Researcher: A binder at this site has to cover nonpolar side chains, pair with exposed backbone and accommodate the charges scattered among them. The target is RPC9, a subunit of DNA-directed RNA polymerase III from flowering plants, and the binder is a 92-residue minibinder.

Target sequence: MKIKNANDGAMTNFEVLSFLQSRGASKEVAATVAPSEYKVFQYLVDTAANKQTKESVSDLLGKVKKYDLAKAEVLNIINLSPTLPVGIYTIVEKCDARLGEDGAQELADIVAEVSPPPEQPRSEEGLPQANDV

Starting binder: DLLETFERYERLGRPFQLIAFKLKSGNVLVELNPTEINEDGNLVTYEPVAALAIPPENTAPTNVDEARREVEASRREFFAGSSTYRREPPRR

Here is the predicted structure of the unmutated complex.
């Protein structure tokens, strides 16, 4: 069951950001949404959600299905977009036992692959941040 | 209420994540969930300490308490099979 159309009702940060944008939030325009909504928007703009598309999220979901991850683990992979094995170990409980010795690297590589390549020297390699978790 | 809690967590450097659910009405419930990294190195997520209900474009405000009750089953199902979701909020 894909998380995007899942019966559980959970949303990715990308979907929340898109929702707020549909209500008129942008970096330049705060006046069309309540202050609390704008706070959420400001937070999400600085996350991986701002670099995602419907296509990249859908591609990621398809590529991680074979790993039999819990729904919360899948959501965290999408939302945090870890590109290094340490980020995968943080998200996936008992990662070595469940995915094997190479699984964390494979997942990290998948996340890096589905991200649009950076056109600028601005780093998606923006660090896995402890304060983002 | 969410704004106040959000700013407090940011100011104090307390870790959290946002977890959101879409309601049948189209409303979005955004919850602020405290987090930590446990001794095994895994991300642990606690029950939410604040929430915001956001209606679809140009509709009336939504009752947050009703929205939180509506998503209870979805939240439970979403975290089913995960041992890194905790019912006990952190003491902060």
């Amino acid at each position: 069951m894909k998380i995007k159309n899942a019966n559980d009702g959970a949303m990715t940060n990308f979907e929340v950001l898109s929702f707020l944008q549909s209500r008129g939030a942008s970096k330049e325009v705060a006046a069309t949404v309540a202050p609390s909504e704008y706070k959420v928007f400001q937070y999400l703009v600085d996350t991986a959600a701002n670099k995602q598309t419907k296509e990249s999220v859908s591609d990621l979901l398809g590529k991680v299905k074979k790993y039999d991850l819990a729904k919360a683990e899948v959501l965290n992979i999408i939302n945090l977009s870890p590109t290094l094995p340490v980020g995968i170990y943080t998200i996936v409980e008992k990662c070595d036992a469940r995915l094997g010795e190479d699984g964390a690297q494979e997942l990290a590589d998948i996340v890096a692959e589905v991200s649009p390549p950076p056109e600028q020297p601005r780093s998606e390699e923006g660090l896995p941040q402890a304060n983002d978790v | 209420d969410l704004l106040e809690t959000f700013e407090r967590y940011e100011r104090l450097g307390r870790p959290f994540q946002l977890i959101a659910f879409k309601l049948k009405s189209g409303n979005v419930l955004v919850e602020l969930n405290p987090t930590e990294i446990n001794e095994d190195g895994n991300l642990v997520t606690y029950e939410p300490v604040a929430a915001l209900a956001i209606p679809p474009e140009n509709t009336a405000p939504t009752n947050v308490d009703e929205a939180r009750r509506e998503v209870e089953a979805s939240r439970r199902e979403f975290f089913a099979g995960s041992s890194t979701y905790r019912r006990e909020p952190p003491r902060r």

Modeller: The structures and outcomes here are all computed, and none is measured. Each mutant is built on and compared with the reference, the best design so far, beginning with your starting binder.

Researcher: Would the mutant with I to N at position 37 outcompete the reference?

Modeller: Plausibly not; they are predicted to be evenly matched. In the binder's strand 2, both isoleucine and asparagine only graze target T90, so a polar group probably has little to disturb. The reference stays.

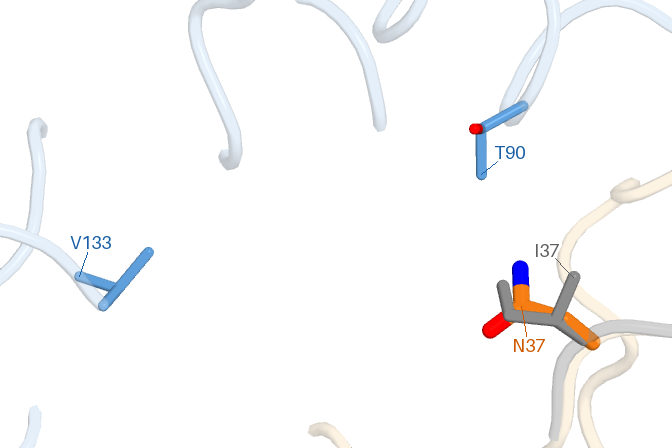
I to N at position 37 near target T90 and V133, with the old side chain gray, the new one orange and target residues blue. The close-ups each come from a single predicted structure, whose polar contacts are dashed; the text follows the consensus of the predictions, so the two can differ.

Researcher: Is V to I at position 28 expected to keep, gain or lose binding?

Modeller: It is expected to keep it. Either strand 2 side chain rests against target M11 and F19. The extra carbon finds no new partner, while binder A20 loses its packing on target M11, and binder I54 on target R23. Valine stays.

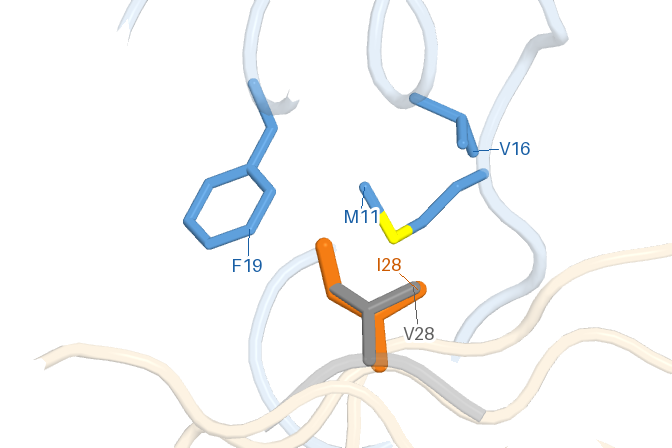
V to I at position 28, with target M11, V16 and F19.

Researcher: Explain briefly how S to V at position 82 changes binding.

Modeller: It boosts predicted binding. Serine in this binder loop has no lasting contact with the target, whereas valine lies against target A72 and E73. Its branched, nonpolar side chain plausibly covers the alanine methyl and the hydrocarbon stem of the glutamate. This mutant becomes the reference.

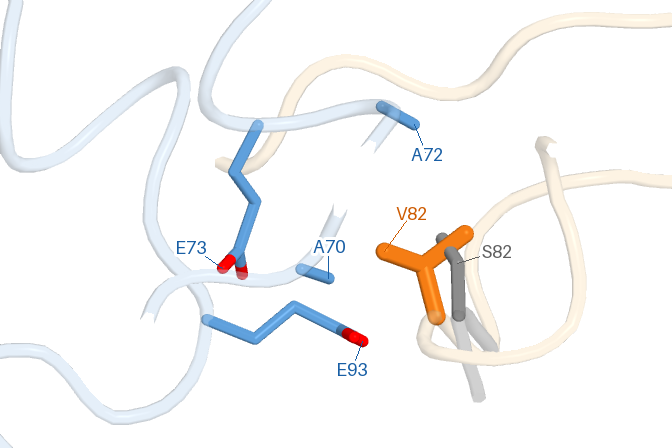
S to V at position 82, with target A70, A72, E73 and E93.

Researcher: Consider L to H at position 43. Does it raise, lower or preserve binding?

Modeller: It preserves it, in the prediction. This strand 3 residue forms a backbone-to-backbone hydrogen bond with target T90, which histidine makes just as leucine does. Binder F6 slips off target V40, and binder N42 off target E93, at no evident cost. The reference stands.

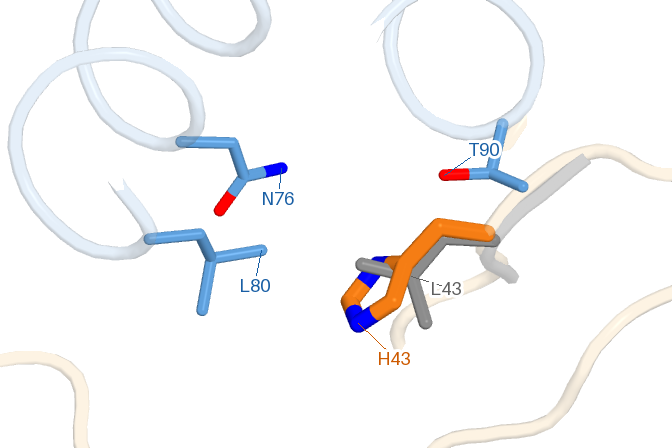
L to H at position 43, with target N76, L80 and T90.

Researcher: Is F to Y at position 16 something I'd regret ordering?

Modeller: Not really; modelled binding is unchanged. Both rings reach from the binder's strand 1 to target Y43, and the added hydroxyl shows no new interaction. The reference keeps phenylalanine.

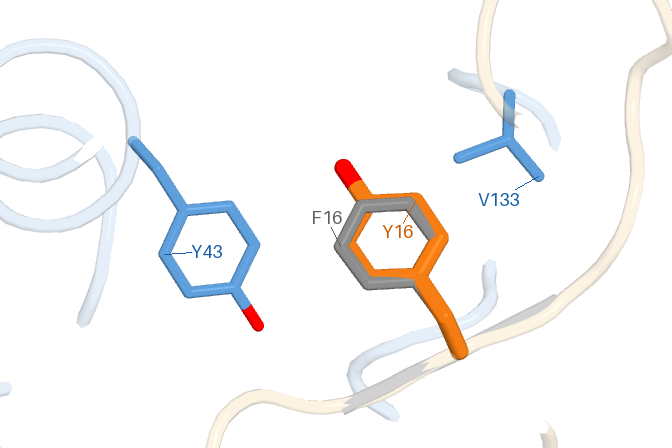
F to Y at position 16, with target Y43 and V133.

Researcher: Would F to H at position 21 beat the reference?

Modeller: No, it is predicted to lose. Phenylalanine in strand 1 lies over target G9 and A10, while histidine only brushes those two and M11. Such small target residues offer a shallow surface, which probably suits a broad nonpolar ring better than a smaller, polar one. Binder F21 stays.

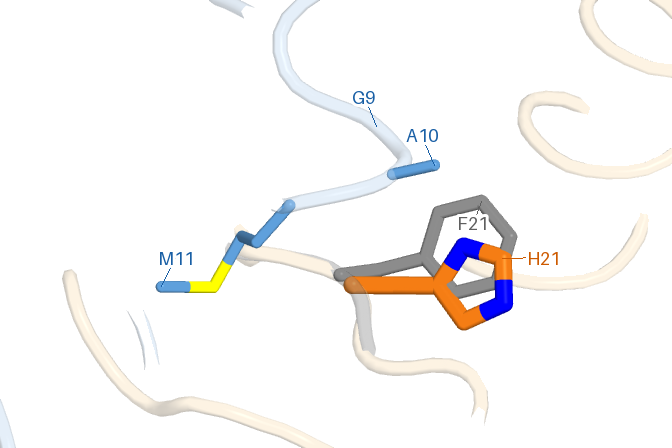
F to H at position 21, with target G9, A10 and M11.

Researcher: Should A to Q at position 20, with V to K at position 82, keep, gain or lose binding?

Modeller: The pair is expected to lose binding. In strand 1, glutamine retains the backbone hydrogen bond to target M11, but trades packing on it for contact with target V16 and a hydrogen bond to N13. Lysine leaves target A72, touches A70 and forms salt bridges with E73 and E93. Binder F6 also loses target V40. The new polar bonds may not repay the cost of shedding water, but neither substitution can be blamed alone. Both are dropped.

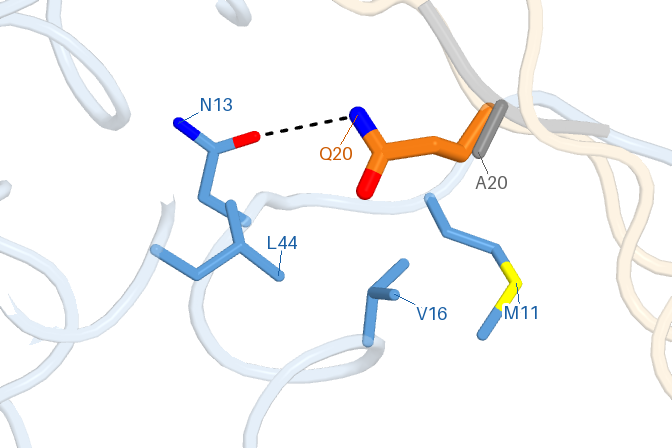
A to Q at position 20, with target M11, N13, V16 and L44.

Researcher: How does binding change with L to Y at position 3, L to I at position 18 and A to M at position 20?

Modeller: Together they erode predicted binding. Tyrosine in helix 1 covers the same target P35, S36 and K39 as leucine. In strand 1, isoleucine holds target Y43 but misses V40, and methionine moves its packing from target M11 to N13 and V16, with the backbone bond intact. Binder E7 gains a salt bridge to target K39. A poorer fit along the strand may outweigh that gain, though the causes are not separated. The reference stands.

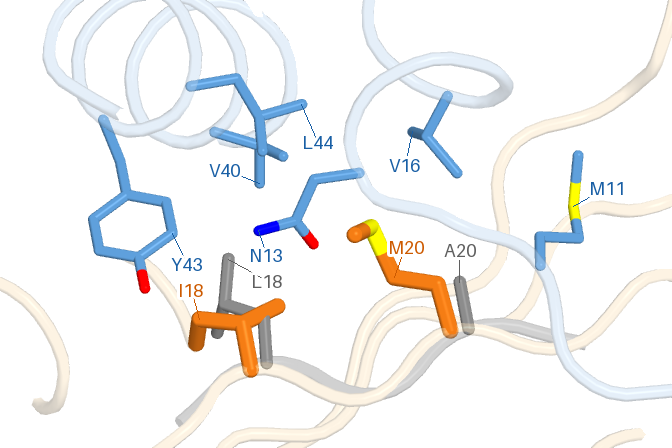
A to M at position 20 and L to I at position 18, with target M11, N13, V16, V40, Y43 and L44.

Researcher: Consider L to F at position 2, N to P at position 58 and T to G at position 59. Do they raise, lower or preserve binding?

Modeller: They raise computed binding. Phenylalanine in helix 1 settles onto target V40, which leucine hardly reaches, although binder V30 loses its own contact there. In the loop, proline rests against target R23, which asparagine only skims. Position 59 has no steady contact either way. Better nonpolar coverage is a plausible reason, but the credit belongs to the set, and all three enter the reference.

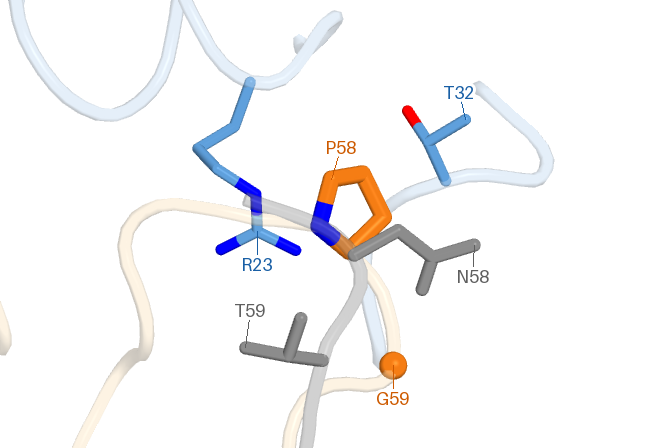
N to P at position 58 and T to G at position 59, with target R23 and T32.

Researcher: Would I regret ordering F to L at position 16 with P to D at position 55?

Modeller: Probably; predicted binding gets worse. Leucine scarcely reaches target Y43, where the ring packs. Aspartate in the loop retains the backbone hydrogen bond to target R23, but binder P58 comes away from that arginine. Binder L3 also loses target S36, while binder L18 gains target L44. Either the missing ring or the altered loop could be responsible, and neither is kept.

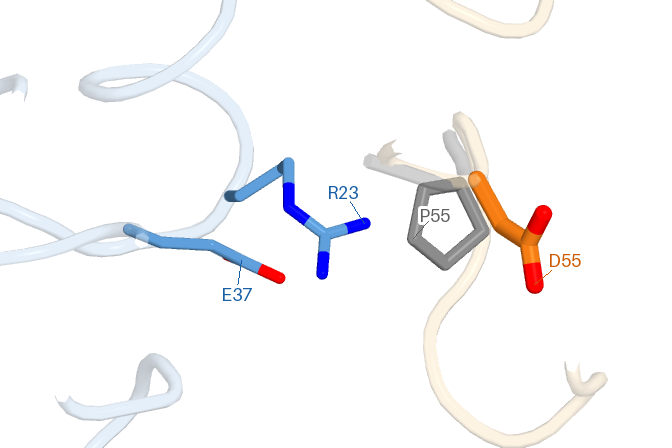
P to D at position 55, with target R23 and E37.

Researcher: Would E to T at position 77 outcompete the reference?

Modeller: Plausibly not; the predictions are about level. Glutamate in helix 2 forms a salt bridge with target K71, whereas threonine just grazes target D8 and K71. The bridge seems to add little, as is common where water competes for the charges. Glutamate stays.

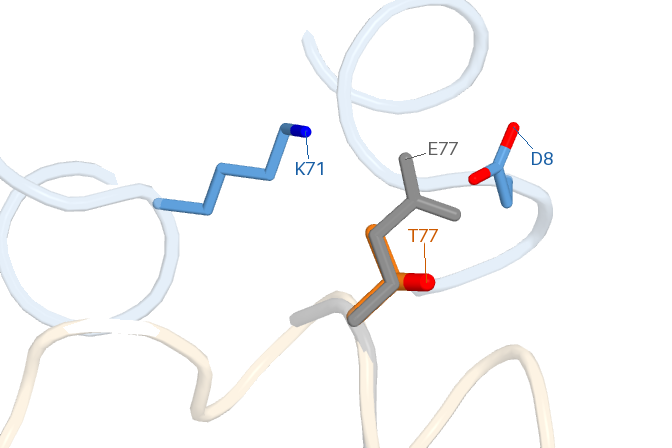
E to T at position 77, with target D8 and K71.

Researcher: Is binding kept, gained or lost with K to R at position 22, P to S at position 55 and S to E at position 83?

Modeller: It is expected to be kept. Arginine in strand 1 preserves the backbone bond to target G9 and the packing on M11, and serine preserves the backbone bond to target R23. Glutamate in the loop keeps its backbone bond to target E93, but exchanges a side-chain hydrogen bond for a nearby like charge. Binder N42 loses contact with that target residue, while binder T84 gains hydrogen bonds to it, perhaps compensating. None is carried forward.

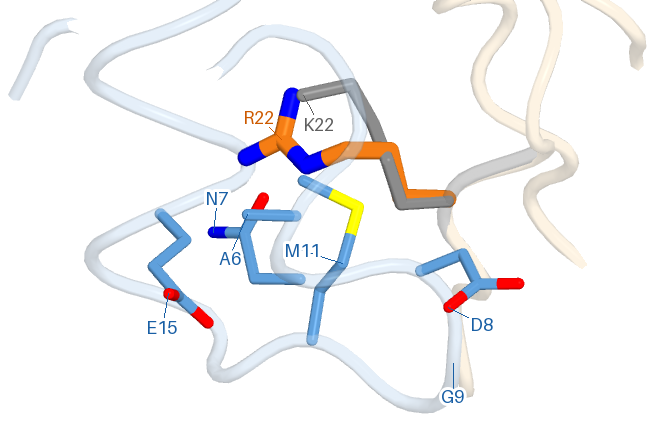
K to R at position 22, with target A6, N7, D8, G9, M11 and E15.

Researcher: Explain the effect of A to H at position 20, S to N at position 74 and E to Q at position 77.

Modeller: They leave modelled binding as is. Histidine keeps both the backbone bond and the packing with target M11, adding contact with V16 and a hydrogen bond to N13. Binder helix 2 gives up its hydrogen bond to the backbone of target D8 and its salt bridge to K71. Binder V28 gains target V16, and binder V30 replaces F6 on target V40. Gains and losses may cancel, and position 20 apparently has room for more than alanine. The reference stands.

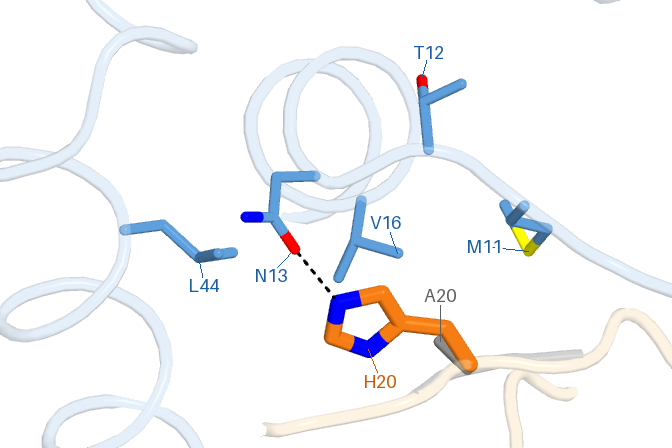
A to H at position 20, with target M11, T12, N13, V16 and L44.

Researcher: Take F to Q at position 2, E to Q at position 10 and V to W at position 28. Do they raise, lower or preserve binding?

Modeller: They lower predicted binding. Binder Q2 lets go of target V40, and binder Q10, also in helix 1, reduces a salt bridge with target K39 to a hydrogen bond. Tryptophan adds target E15 and V16 to M11 and F19, and binder V30 gains target V40. However, binder L3, F6 and A20 lose packing on target P35, V40 and M11, respectively. A loosened helix, crowding by tryptophan or both could explain it. All three are dropped.

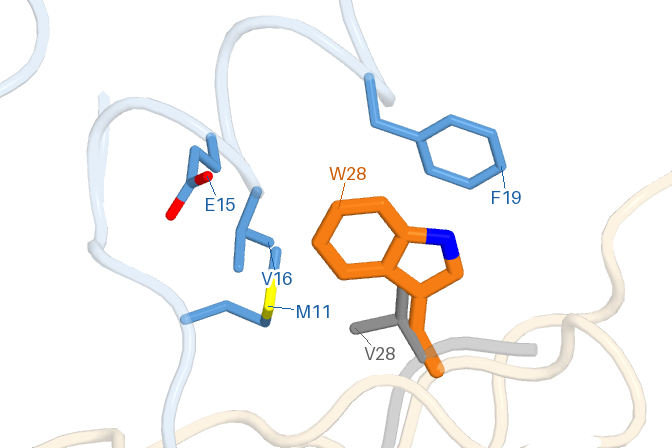
V to W at position 28, with target M11, E15, V16 and F19.

Researcher: Would I regret ordering F to I at position 2, L to Y at position 52 and T to I at position 84?

Modeller: Probably; computed binding worsens. Binder I2 misses target V40 and only brushes S36. Tyrosine in strand 4 still meets target S36 and E37, and isoleucine in the loop still meets target E93, although binder N42 no longer does. Losing the ring at position 2 is a plausible cause, but it is not isolated. The reference stays.

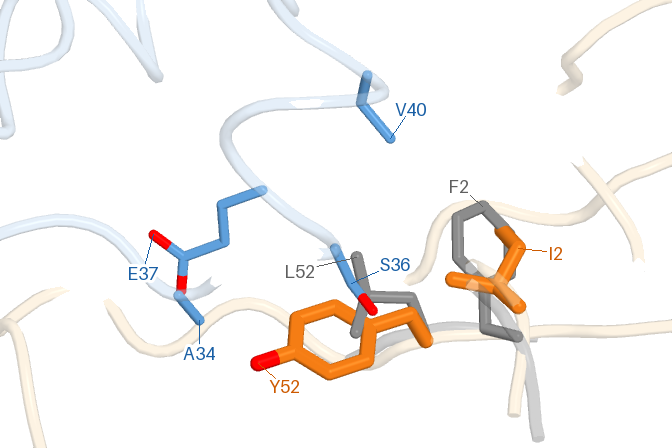
L to Y at position 52 and F to I at position 2, with target A34, S36, E37 and V40.

Researcher: Would G to K at position 41 outcompete the reference?

Modeller: No, it is predicted to fall behind. Glycine in strand 3 lightly touches target Y89 and T90, while lysine finds no steady partner. Binder Q17 and N42 lose their hydrogen bonds to target N76 and the Y89 backbone, respectively, and binder F6 leaves target V40. Glycine may permit a close approach or backbone shape that lysine disrupts, and it stays.

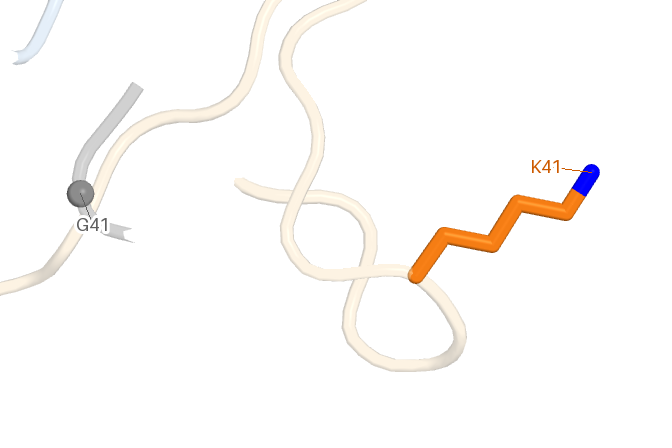
G to K at position 41, with the old binder laid onto the new pose and no target residue near enough to draw.

Researcher: Should K to A at position 24, with F to L at position 78, keep, gain or lose binding?

Modeller: The pair is expected to gain binding. Loop position 24 has no stable target contact before or after. Leucine in helix 2 fits against the same target A10, K71, A72 and L75 as phenylalanine, and adds a backbone-to-backbone hydrogen bond with A72. Binder E77 now also lies against target K71. The smaller side chain may let the helix sit closer, though an indirect effect of alanine remains possible. Both join the reference.

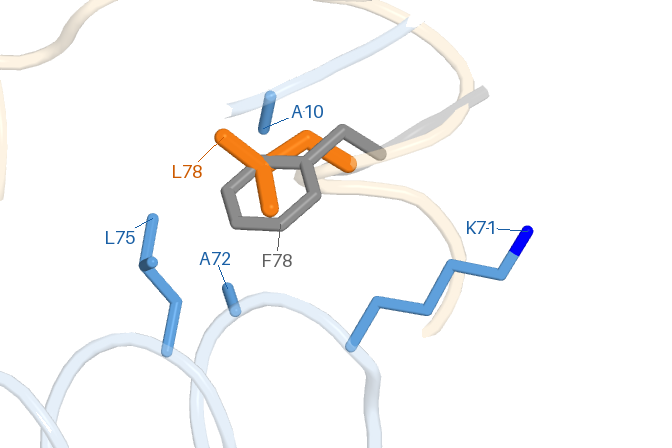
F to L at position 78, with target A10, K71, A72 and L75.

Researcher: Which design ranks highest overall?

Modeller: This reference, which differs from the start by F2, A24, P58, G59, L78 and V82. It ranks far above the start in the predictions, and its interface is modelled with confidence.

Its sequence: DFLETFERYERLGRPFQLIAFKLASGNVLVELNPTEINEDGNLVTYEPVAALAIPPEPGAPTNVDEARREVEASRRELFAGVSTYRREPPRR

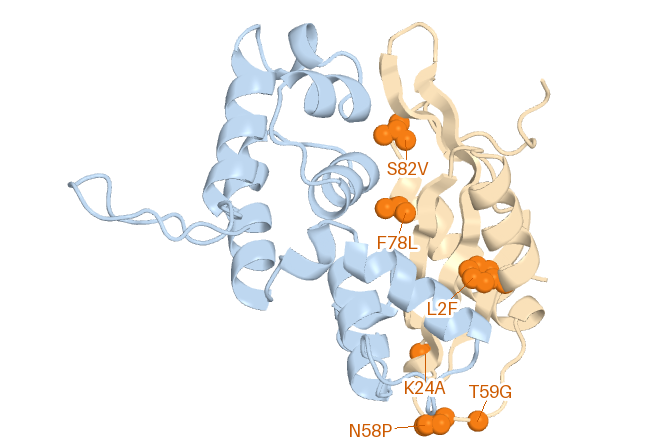
The whole final complex, with the target pale blue, the binder pale orange and side chains that differ from the start as orange spheres.

Researcher: What does this target want from a binder?

Modeller: The predictions favor backbone pairing surrounded by well-fitted nonpolar side chains. Binder positions 20, 22, 43 and 78 bond to the backbone of target M11, G9, T90 and A72, respectively. The favored binder has phenylalanine at 21 over target G9 and A10, phenylalanine or tyrosine at 16 against target Y43, and valine at 82 beside target E73. Phenylalanine at 2 on target V40, proline at 58 on target R23 and leucine at 78 against target A72 and L75 are also favored, though that evidence comes from combined substitutions.

The predictions argue against histidine at binder position 21 and lysine in place of glycine at 41, and every mutant that gives up the ring at 2 or 16 fares worse. Extra salt bridges or bulk bring no dependable predicted gain, so the better prospect is a side chain that covers nonpolar surface while leaving the backbone hydrogen bonds in place.